# Changing a minibinder against a T5 Orf172 domain protein

The target is a bacteriophage T5 Orf172 DNA-binding domain-containing protein from Alphaproteobacteria.

Target sequence: MEAGERETIPVKKWAIIEPLEGDVFIRNGLLALIAEKSEMTARGGSRDHRLRVIFSNGMESDPLMSSFRKSLNDDKTVRLVQKLGFGPLDPDWETDRLDLSGTIYVARSRSEDPAIKAQRMILHKIGVTGQDVGRRISDARNDPTFLLAPVDIVATYDLKNLSRRKVENLLHRFFEQARPAELFVTDRFGKKVYPREWFYVLPEHVGQAAKLIENGTLHKYWYNLAKQAIEKK

Starting binder: MSESEEERAKRLRHLLRIVLLLIRMLRRAKAEGASEEEKEELREGARFTMAKAEEISAGDPDVKAVRAKVDRYVEQ

Folding the sequences together gives this model.
């Protein structure tokens, strides 16, 4: 259970957050309200969103979402303000609004690291994405969360009317005892990175847990790592 | 940076758990008629991980017990 800030948070921590209608940012001493968000085709044919941003000084702008997100990343003074009257910037609350559908995917590493290769048949990543799974893994060899190696997708499960972030958090907590005691990769700068989304679970167990989440009964079960089985409490 | 005795003990238990999981998976693969390539991959993983555990503490009773299981189920 994560203790969250309810008033404002620095955007550096949330630089990957997609702006939503109703979000309020502090930038250059002004409040900036995301009043509208609409999908559009950007110059050059790529898909994007048009935002209507209203500032506390009464000015408005209509930037592309991609440009707005870049400006948030570039400005270290930007902060995200909790929405008035609709709840805080609680990560769980934000996730529920953003992630109404998606795909649970189970990935198996194709790493040539001997320690990872030795256990690849029993060690899997549990992830959840709202985008195409192939797109999500396309750059895995450059992404520490995929152990800096290509992956095979060995199972997927579709979510229906469930928050992606809540489902991912529930699965990770349910399988906590199956988390490796020591799993890291060394990035190209020599820095060790310790990914937190890999577990000693089999694809079928992830599917079983997903079904228990959907029918609301996951809390009645636990994962017995020694037996590699989901068991009733 | 030297590893604490507690951290070393946790790592040893973790490695032995990996070996036992690989042995269970190998026995399942044999029963289900998995390919020779898949079974050999599981054998190699068990051998590598068992060796790592033995590097930490070959004399540990749990290490010896798990080695016996490798000899029985992996090496035949």
């Amino acid at each position: 259970m994560e203790a969250g800030e309810r008033e404002t948070i620095p955007v550096k921590k949330w630089a990957i957050i997609e702006p939503l209608e109703g979000d309020v940012f502090i930038r250059n001493g002004l409040l900036a309200l995301i009043a509208e968000k609409s999908e559009m085709t950007a110059r050059g044919g790529s898909r994007d969103h048009r935002l209507r941003v209203i500032f506390s000084n009464g000015m408005e702008s209509d930037p592309l979402m991609s440009s707005f997100r870049k400006s948030l990343n570039d400005d270290k003074t930007v902060r995200l303000v909790q929405k008035l009257g609709f709840g805080p910037l609680d990560p769980d609350w934000e996730t529920d609004r953003l992630d109404l559908s998606g795909t649970i995917y189970v990935a198996r590493s194709r790493s040539e690291d001997p320690a990872i290769k030795a256990q690849r048949m029993i060690l899997h990543k549990i992830g959840v994405t709202g985008q195409d799974v192939g797109r999500r893994i396309s750059d895995a060899r450059n992404d520490p969360t995929f152990l800096l190696a290509p992956v095979d997708i060995v199972a997927t499960y579709d979510l229906k009317n469930l928050s992606r972030r809540k489902v991912e958090n529930l699965l990770h907590r349910f399988f906590e005892q199956a988390r490796p005691a020591e799993l890291f990769v060394t990035d190209r700068f020599g820095k060790k990175v310790y990914p937190r989304e890999w577990f000693y679970v089999l694809p079928e167990h992830v599917g079983q847990a997903a079904k228990l989440i959907e029918n609301g009964t996951l809390h009645k079960y636990w994962y017995n790592l020694a037996k590699q089985a989901i068991e009733k409490k | 940076m030297s590893e604490s005795e507690e951290e070393r003990a946790k790592r040893l238990r973790h490695l032995l758990r990996i070996v036992l999981l690989l042995i269970r998976m190998l026995r399942r693969a044999k029963a289900e008629g998995a390919s020779e390539e898949e079974k050999e991959e599981l054998r190699e993983g068990a051998r590598f991980t068992m060796a790592k555990a033995e590097e930490i503490s070959a004399g540990d009773p749990d290490v010896k017990a798990v080695r016996a299981k490798v000899d029985r189920y992996v090496e035949q």

None of these binders has been made or assayed, so every structure and every effect on binding is a prediction.

1. What does H14N do to the starting design, our first reference? His14, on the binder's first helix, rests against the target's Pro180, Ala181 and Tyr200 and hydrogen-bonds to that tyrosine. The result is a large predicted loss, and the binder can no longer be placed reliably. Asparagine can form hydrogen bonds, but probably lacks the reach and flat surface of the ring.

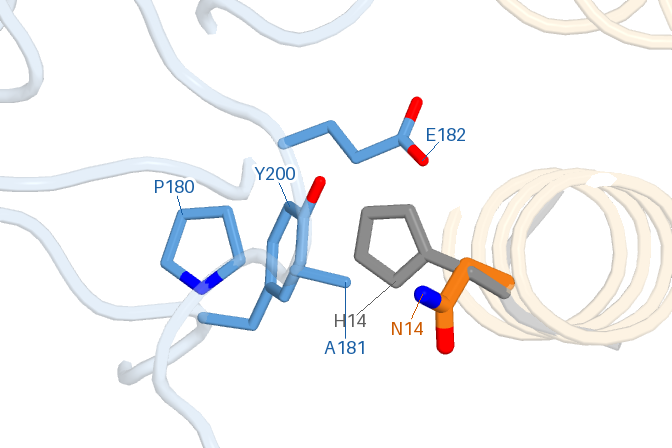
H14N beside the target's Pro180, Ala181, Glu182 and Tyr200, with the old side chain gray, the new one orange and target residues blue. Only one of the repeated predictions is pictured each time, with dashes for its possible hydrogen bonds; the text goes by what most predictions agree on, which may be fewer bonds.

2. How does H14D fare, in the same spot beside the target's Pro180, Ala181 and Tyr200? The calculation strongly disfavors it. Asp14 touches only Ala181, and the hydrogen bond is gone. Both short replacements fall behind, which suggests that histidine's size and shape matter here.

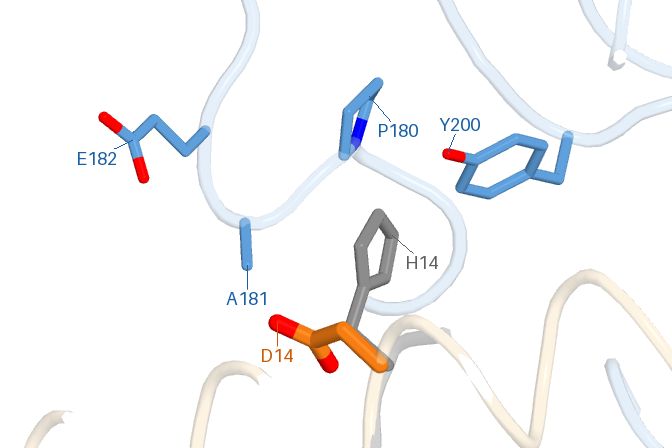
H14D with the target's Pro180, Ala181, Glu182 and Tyr200.

3. What happens with R28Y and E41Q together? The binder's Arg28, on helix 1, forms a salt bridge with the target's Glu204, while its Glu41, on helix 2, lies against Arg120 and Met121 and pairs with Arg120's charge. The combination is expected to hurt badly, and no dependable binding arrangement emerges. Removing both charges may be responsible, though the changes cannot be judged separately.

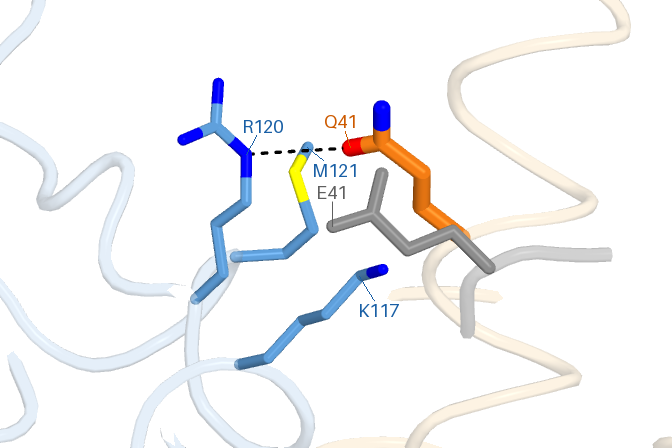
E41Q with the target's Lys117, Arg120 and Met121.

4. What about R24Q with E38Q? Arg24 on helix 1 hydrogen-bonds to the backbone of the target's Ala226 and leans on Lys227 and Gln228; Glu38 on helix 2 touches Met121. This is a predicted gain, and both changes enter the reference. Gln24 keeps the backbone bond and adds one to Gln228, while Gln38 has no lasting contact. An amide, able to donate and accept hydrogen bonds, may suit this polar patch, but either change could account for the gain.

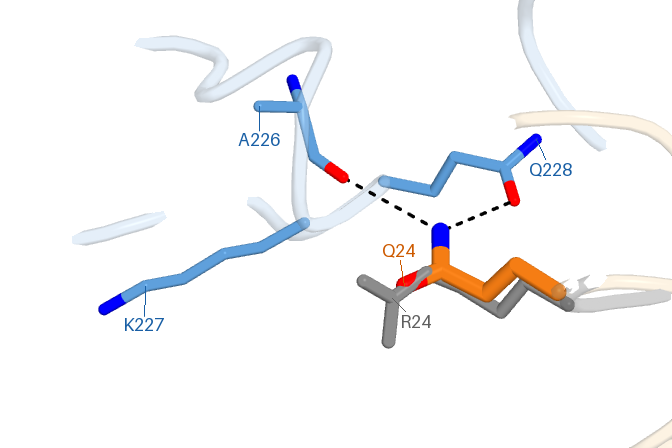
R24Q with the target's Ala226, Lys227 and Gln228.

5. What follows from L21I and F48Y? Leu21, on helix 1, nestles among the target's Ile122, Tyr200, Leu225 and Gln228, and Phe48, on helix 2, covers Pro114, Ala115 and Ala118. A large loss is predicted. Tyr48 keeps its partners, but Ile21 loses Ile122 and Tyr200, and neighboring binder contacts rearrange, with Gln24 giving up its backbone bond. Isoleucine's branch near the backbone may fit poorly, although the new tyrosine hydroxyl could also contribute.

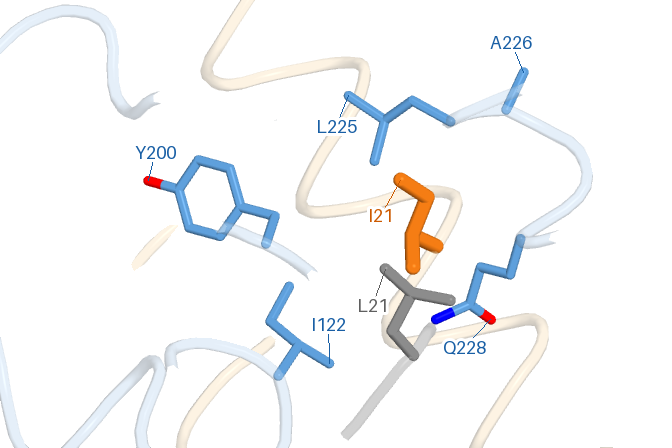
L21I with the target's Ile122, Tyr200, Leu225, Ala226 and Gln228.

6. How do L21F and L22G play out? These adjacent binder leucines both touch the target's Ile122, and Leu21 also reaches Tyr200, Leu225 and Gln228. The pair is heavily disfavored by the calculation, leaving the binder's position uncertain. Phenylalanine may crowd the site, while glycine removes a hydrophobic side chain and tends to loosen helices.

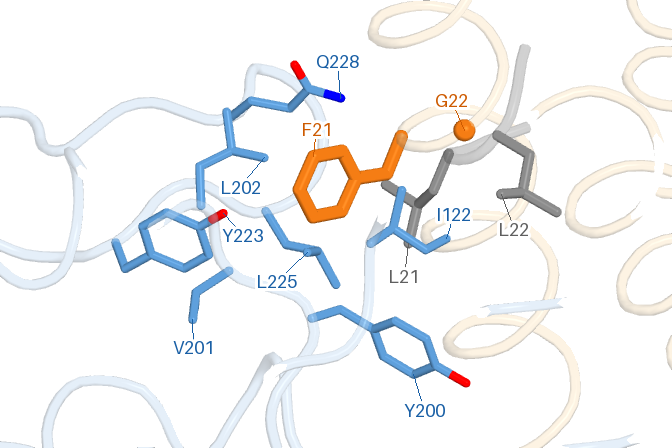
L21F and L22G with target residues including Ile122, Tyr200, Leu225 and Gln228.

7. What is the effect of H14M plus L21T? In the reference, the binder's His14 and Leu21 share the target's Tyr200, with His14 also meeting Pro180 and Ala181, and Leu21 meeting Ile122, Leu225 and Gln228. The predicted loss is severe, with no trustworthy model of the complex. Methionine has no ring and threonine is small and polar, so both grips on Tyr200 may weaken at once.

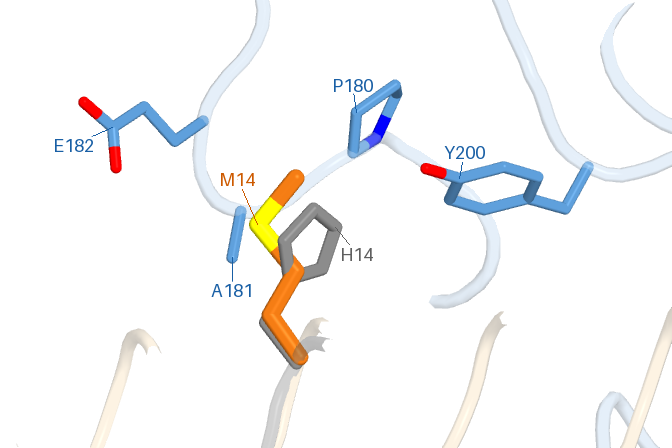
H14M, overlaid on the reference pose, with the target's Pro180, Ala181, Glu182 and Tyr200.

8. What does I18G bring? Ile18, on the binder's first helix, sits against the target's Gln119 and Tyr200. The change is expected to hurt a great deal. Gly18 only grazes Gln119 and Ile122, and Gln24 loses its bond to the Ala226 backbone. Taking away the side chain probably leaves a gap and makes the helix more flexible.

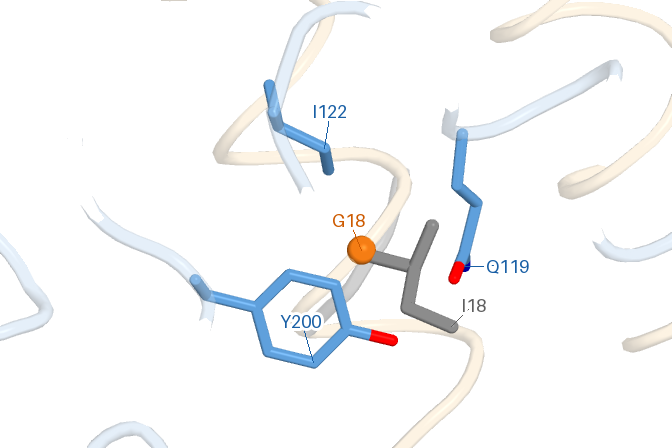
I18G with the target's Gln119, Ile122 and Tyr200.

9. Where do L22Y and R28E lead? The binder's Leu22 contacts the target's Ile122, and in this reference Arg28 merely brushes Leu202 and Gln228. They lead to a large predicted loss and an unresolved binding position. Tyrosine may be too bulky beside Ile122, and glutamate could be repelled by the target's Glu204, but this trial cannot distinguish the two.

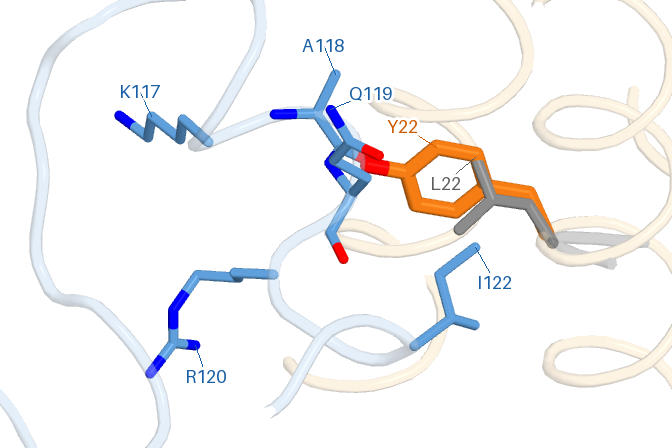
L22Y, overlaid on the reference pose, with target residues including Ala118, Gln119 and Ile122.

10. How does the design respond to F48A? The ring of the binder's Phe48 lies across the target's Pro114, Ala115 and Ala118. The calculation comes down hard against the change and cannot settle on a placement. These small target residues offer a shallow nonpolar surface, which a broad ring can presumably cover far better than a methyl group.

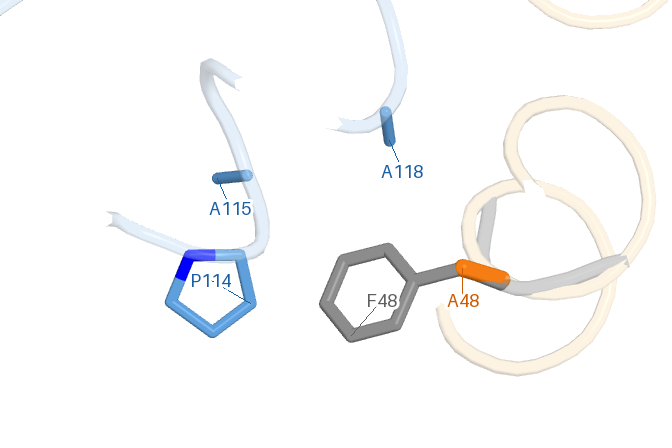
F48A, overlaid on the reference pose, with the target's Pro114, Ala115 and Ala118.

11. What comes of M25T and S35P? Met25, on helix 1, touches the target's Ile122 and Leu202, while Ser35, in the binder's loop, makes no persistent target contact. Together they are expected to help, and the reference takes both. Thr25 retains Ile122 and hydrogen-bonds to Gln228. Elsewhere Gln38 meets Met121, while His14 lets go of Pro180 and Phe48 of Ala115. Threonine's methyl and hydroxyl seem suited to this mixed surface, though Pro35, still clear of the target, might contribute by stiffening the loop.

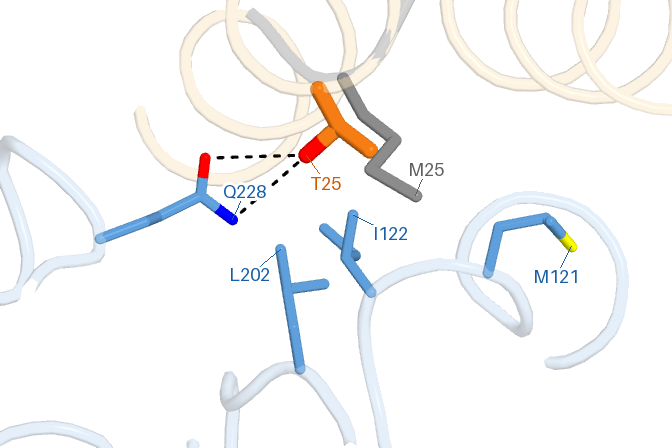
M25T with the target's Met121, Ile122, Leu202 and Gln228.

12. What does L21Y do by itself? The binder's Leu21 still sits among the target's Ile122, Tyr200, Leu225 and Gln228. Tyrosine is disfavored by the calculation. It touches the same residues, so the contacts do not explain the drop; a rigid ring may simply fit less comfortably.

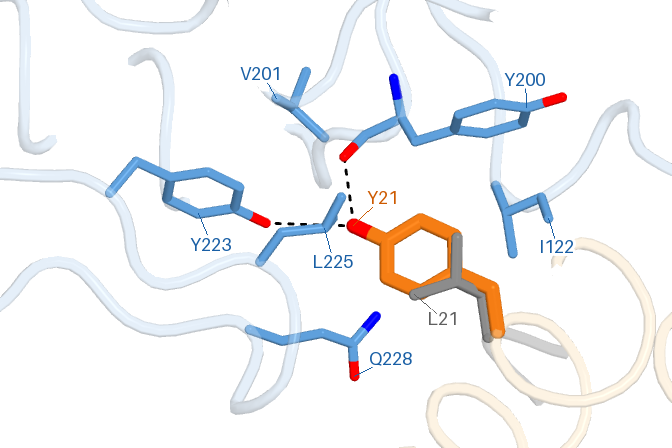
L21Y with target residues including Ile122, Tyr200, Leu225 and Gln228.

13. And L22P combined with L42A? Leu22 on helix 1 meets the target's Ile122, and Leu42 on helix 2 meets its neighbor Met121. A steep loss is predicted, without a credible bound structure. Proline interrupts a helix's backbone hydrogen bonds and alanine offers little hydrophobic surface, so either could be at fault.

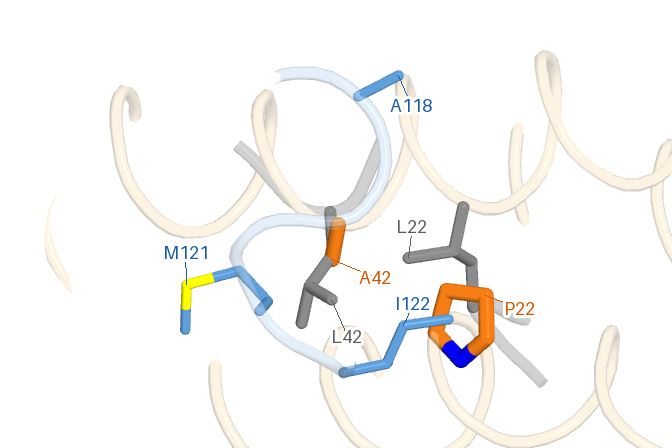
L22P and L42A with the target's Ala118, Met121 and Ile122.

14. What difference does R17L make? The binder's Arg17, on helix 1, lies along the target's Leu225. The calculation favors this change, which joins the reference. Leu17 keeps that contact, His14 picks up Glu182 and regains its hydrogen bond to Tyr200, and Arg28 settles against Gln228. Leucine likely makes a better partner for a nonpolar side chain than charged arginine does.

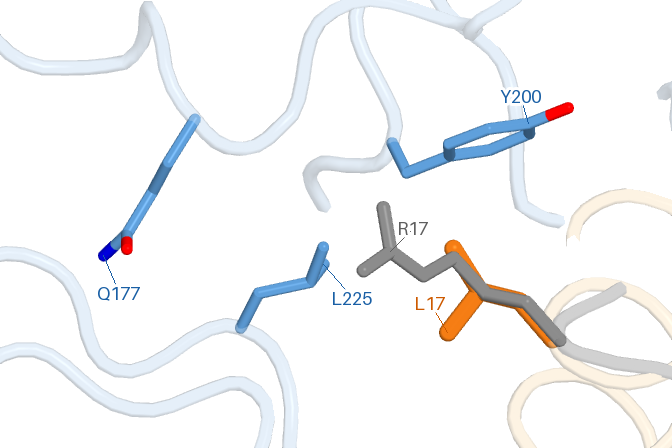
R17L with the target's Gln177, Tyr200 and Leu225.

15. How do L17Y and L21R compare with the reference? Both binder leucines touch the target's Leu225, and Leu21 also contacts Ile122, Tyr200 and Gln228. The pair is expected to hurt greatly. Tyr17 reaches Tyr200 as well as Leu225, while Arg21 keeps Ile122 and bonds to the Leu225 backbone but loses Tyr200 and Gln228. Arg28 recovers its salt bridge with Glu204, yet His14 loses its bond to Tyr200. A charge in a largely hydrophobic site is a plausible cause, though Tyr17 may share the blame.

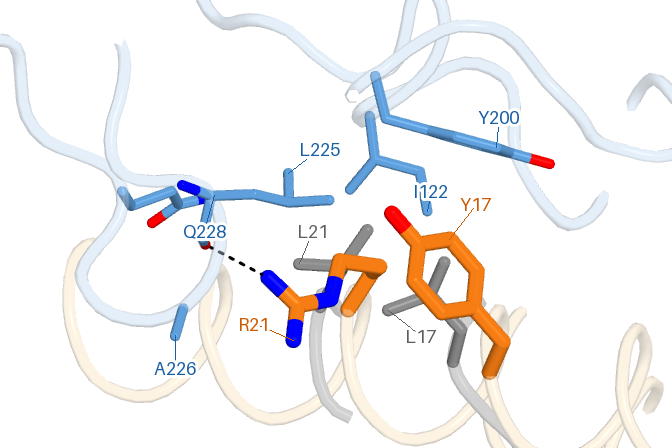
L21R and L17Y with the target's Ile122, Tyr200, Leu225, Ala226 and Gln228.

16. What happens with R28K? The binder's Arg28 now rests on the target's Gln228 and hydrogen-bonds to the backbone of Lys227 and Gln228. Predicted binding is essentially unchanged, so the reference keeps arginine. Lys28 only skims Leu202, His205, Lys227 and Gln228. The backbone bonds therefore look dispensable, at least when the positive charge remains.

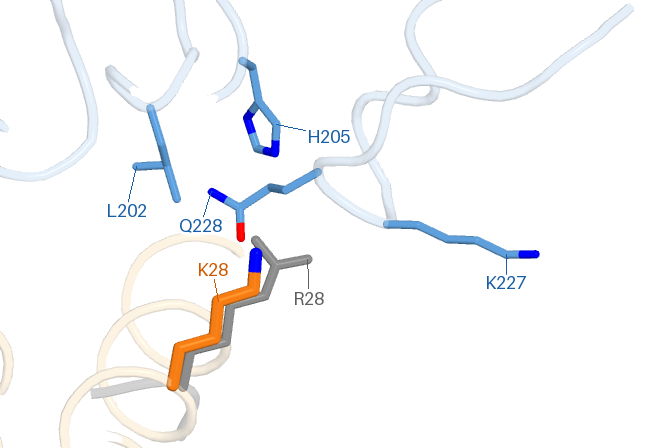
R28K with the target's Leu202, His205, Lys227 and Gln228.

17. What does L22F do at the spot where the binder's Leu22 meets the target's Ile122? It gives a large predicted loss. Phe22 keeps Ile122 and adds Gln119, but Ile18 loses Gln119, and His14 loses both Glu182 and its bond to Tyr200. The larger ring seems to make its new contact at the expense of others along the helix.

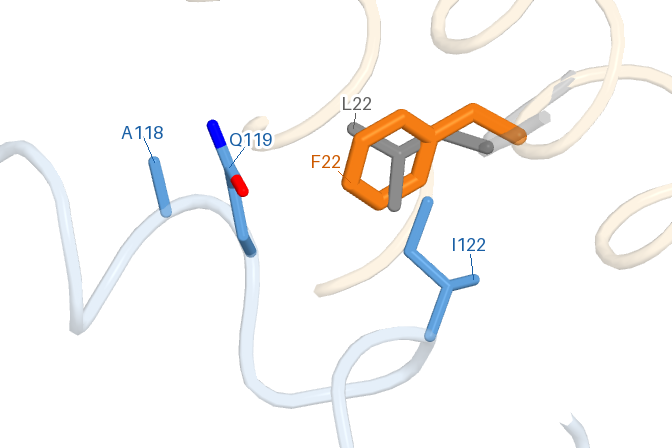
L22F with the target's Ala118, Gln119 and Ile122.

18. What results from R28D and Q38L? The binder's Arg28 bonds to the backbone of the target's Lys227 and Gln228, and its Gln38 touches Met121. The calculation disfavors the pair. Asp28 has no stable partner and Leu38 scarcely reaches Met121. The binder shifts, bringing Phe48 back to Ala115 but costing Gln24 its contacts with Ala226, Lys227 and Gln228. A short, negative side chain at 28 may be the cause, though it is not tested alone.

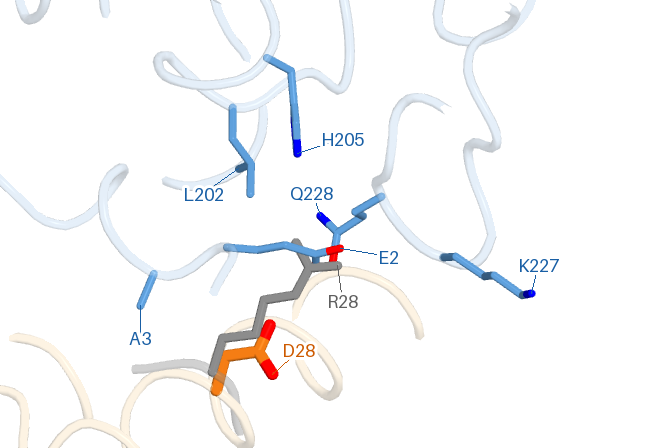
R28D with target residues including Leu202, His205, Lys227 and Gln228.

The best design is the reference from trial 14, carrying R17L, R24Q, M25T, S35P and E38Q. It shows a large predicted gain over the start, and its interface is modelled with confidence.

Final binder: MSESEEERAKRLRHLLLIVLLLIQTLRRAKAEGAPEEQKEELREGARFTMAKAEEISAGDPDVKAVRAKVDRYVEQ

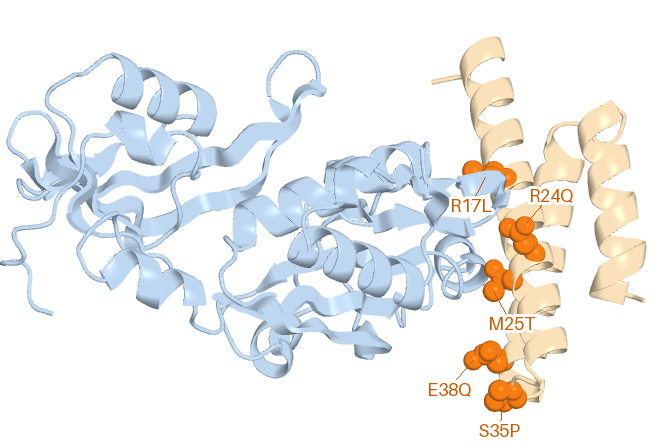
The final complex, with the target pale blue, the binder pale orange and side chains that differ from the start as orange spheres.

The predictions favor a first helix that presents aliphatic side chains to the target's Ile122, Tyr200 and Leu225: leucine at binder positions 17, 21 and 22, and isoleucine at 18. At one end of this strip, they prefer His14, whose ring hydrogen-bonds to Tyr200. At the other, Gln24 and Thr25 bond to the target's Gln228, although each arrived with a second change. Position 28 does about equally well with arginine or lysine.

On the second helix, the calculation favors the broad ring of Phe48 over the target's Pro114 and Ala118. Leu42 against Met121 and Glu41 paired with Arg120 also look worth keeping, though neither is changed alone.

The clearest things to avoid are short polar residues at 14, glycine at 18, aromatic rings at 21 or 22, and alanine at 48. Acidic residues at 28 and proline within the first helix are also suspect, on the weaker evidence of paired changes.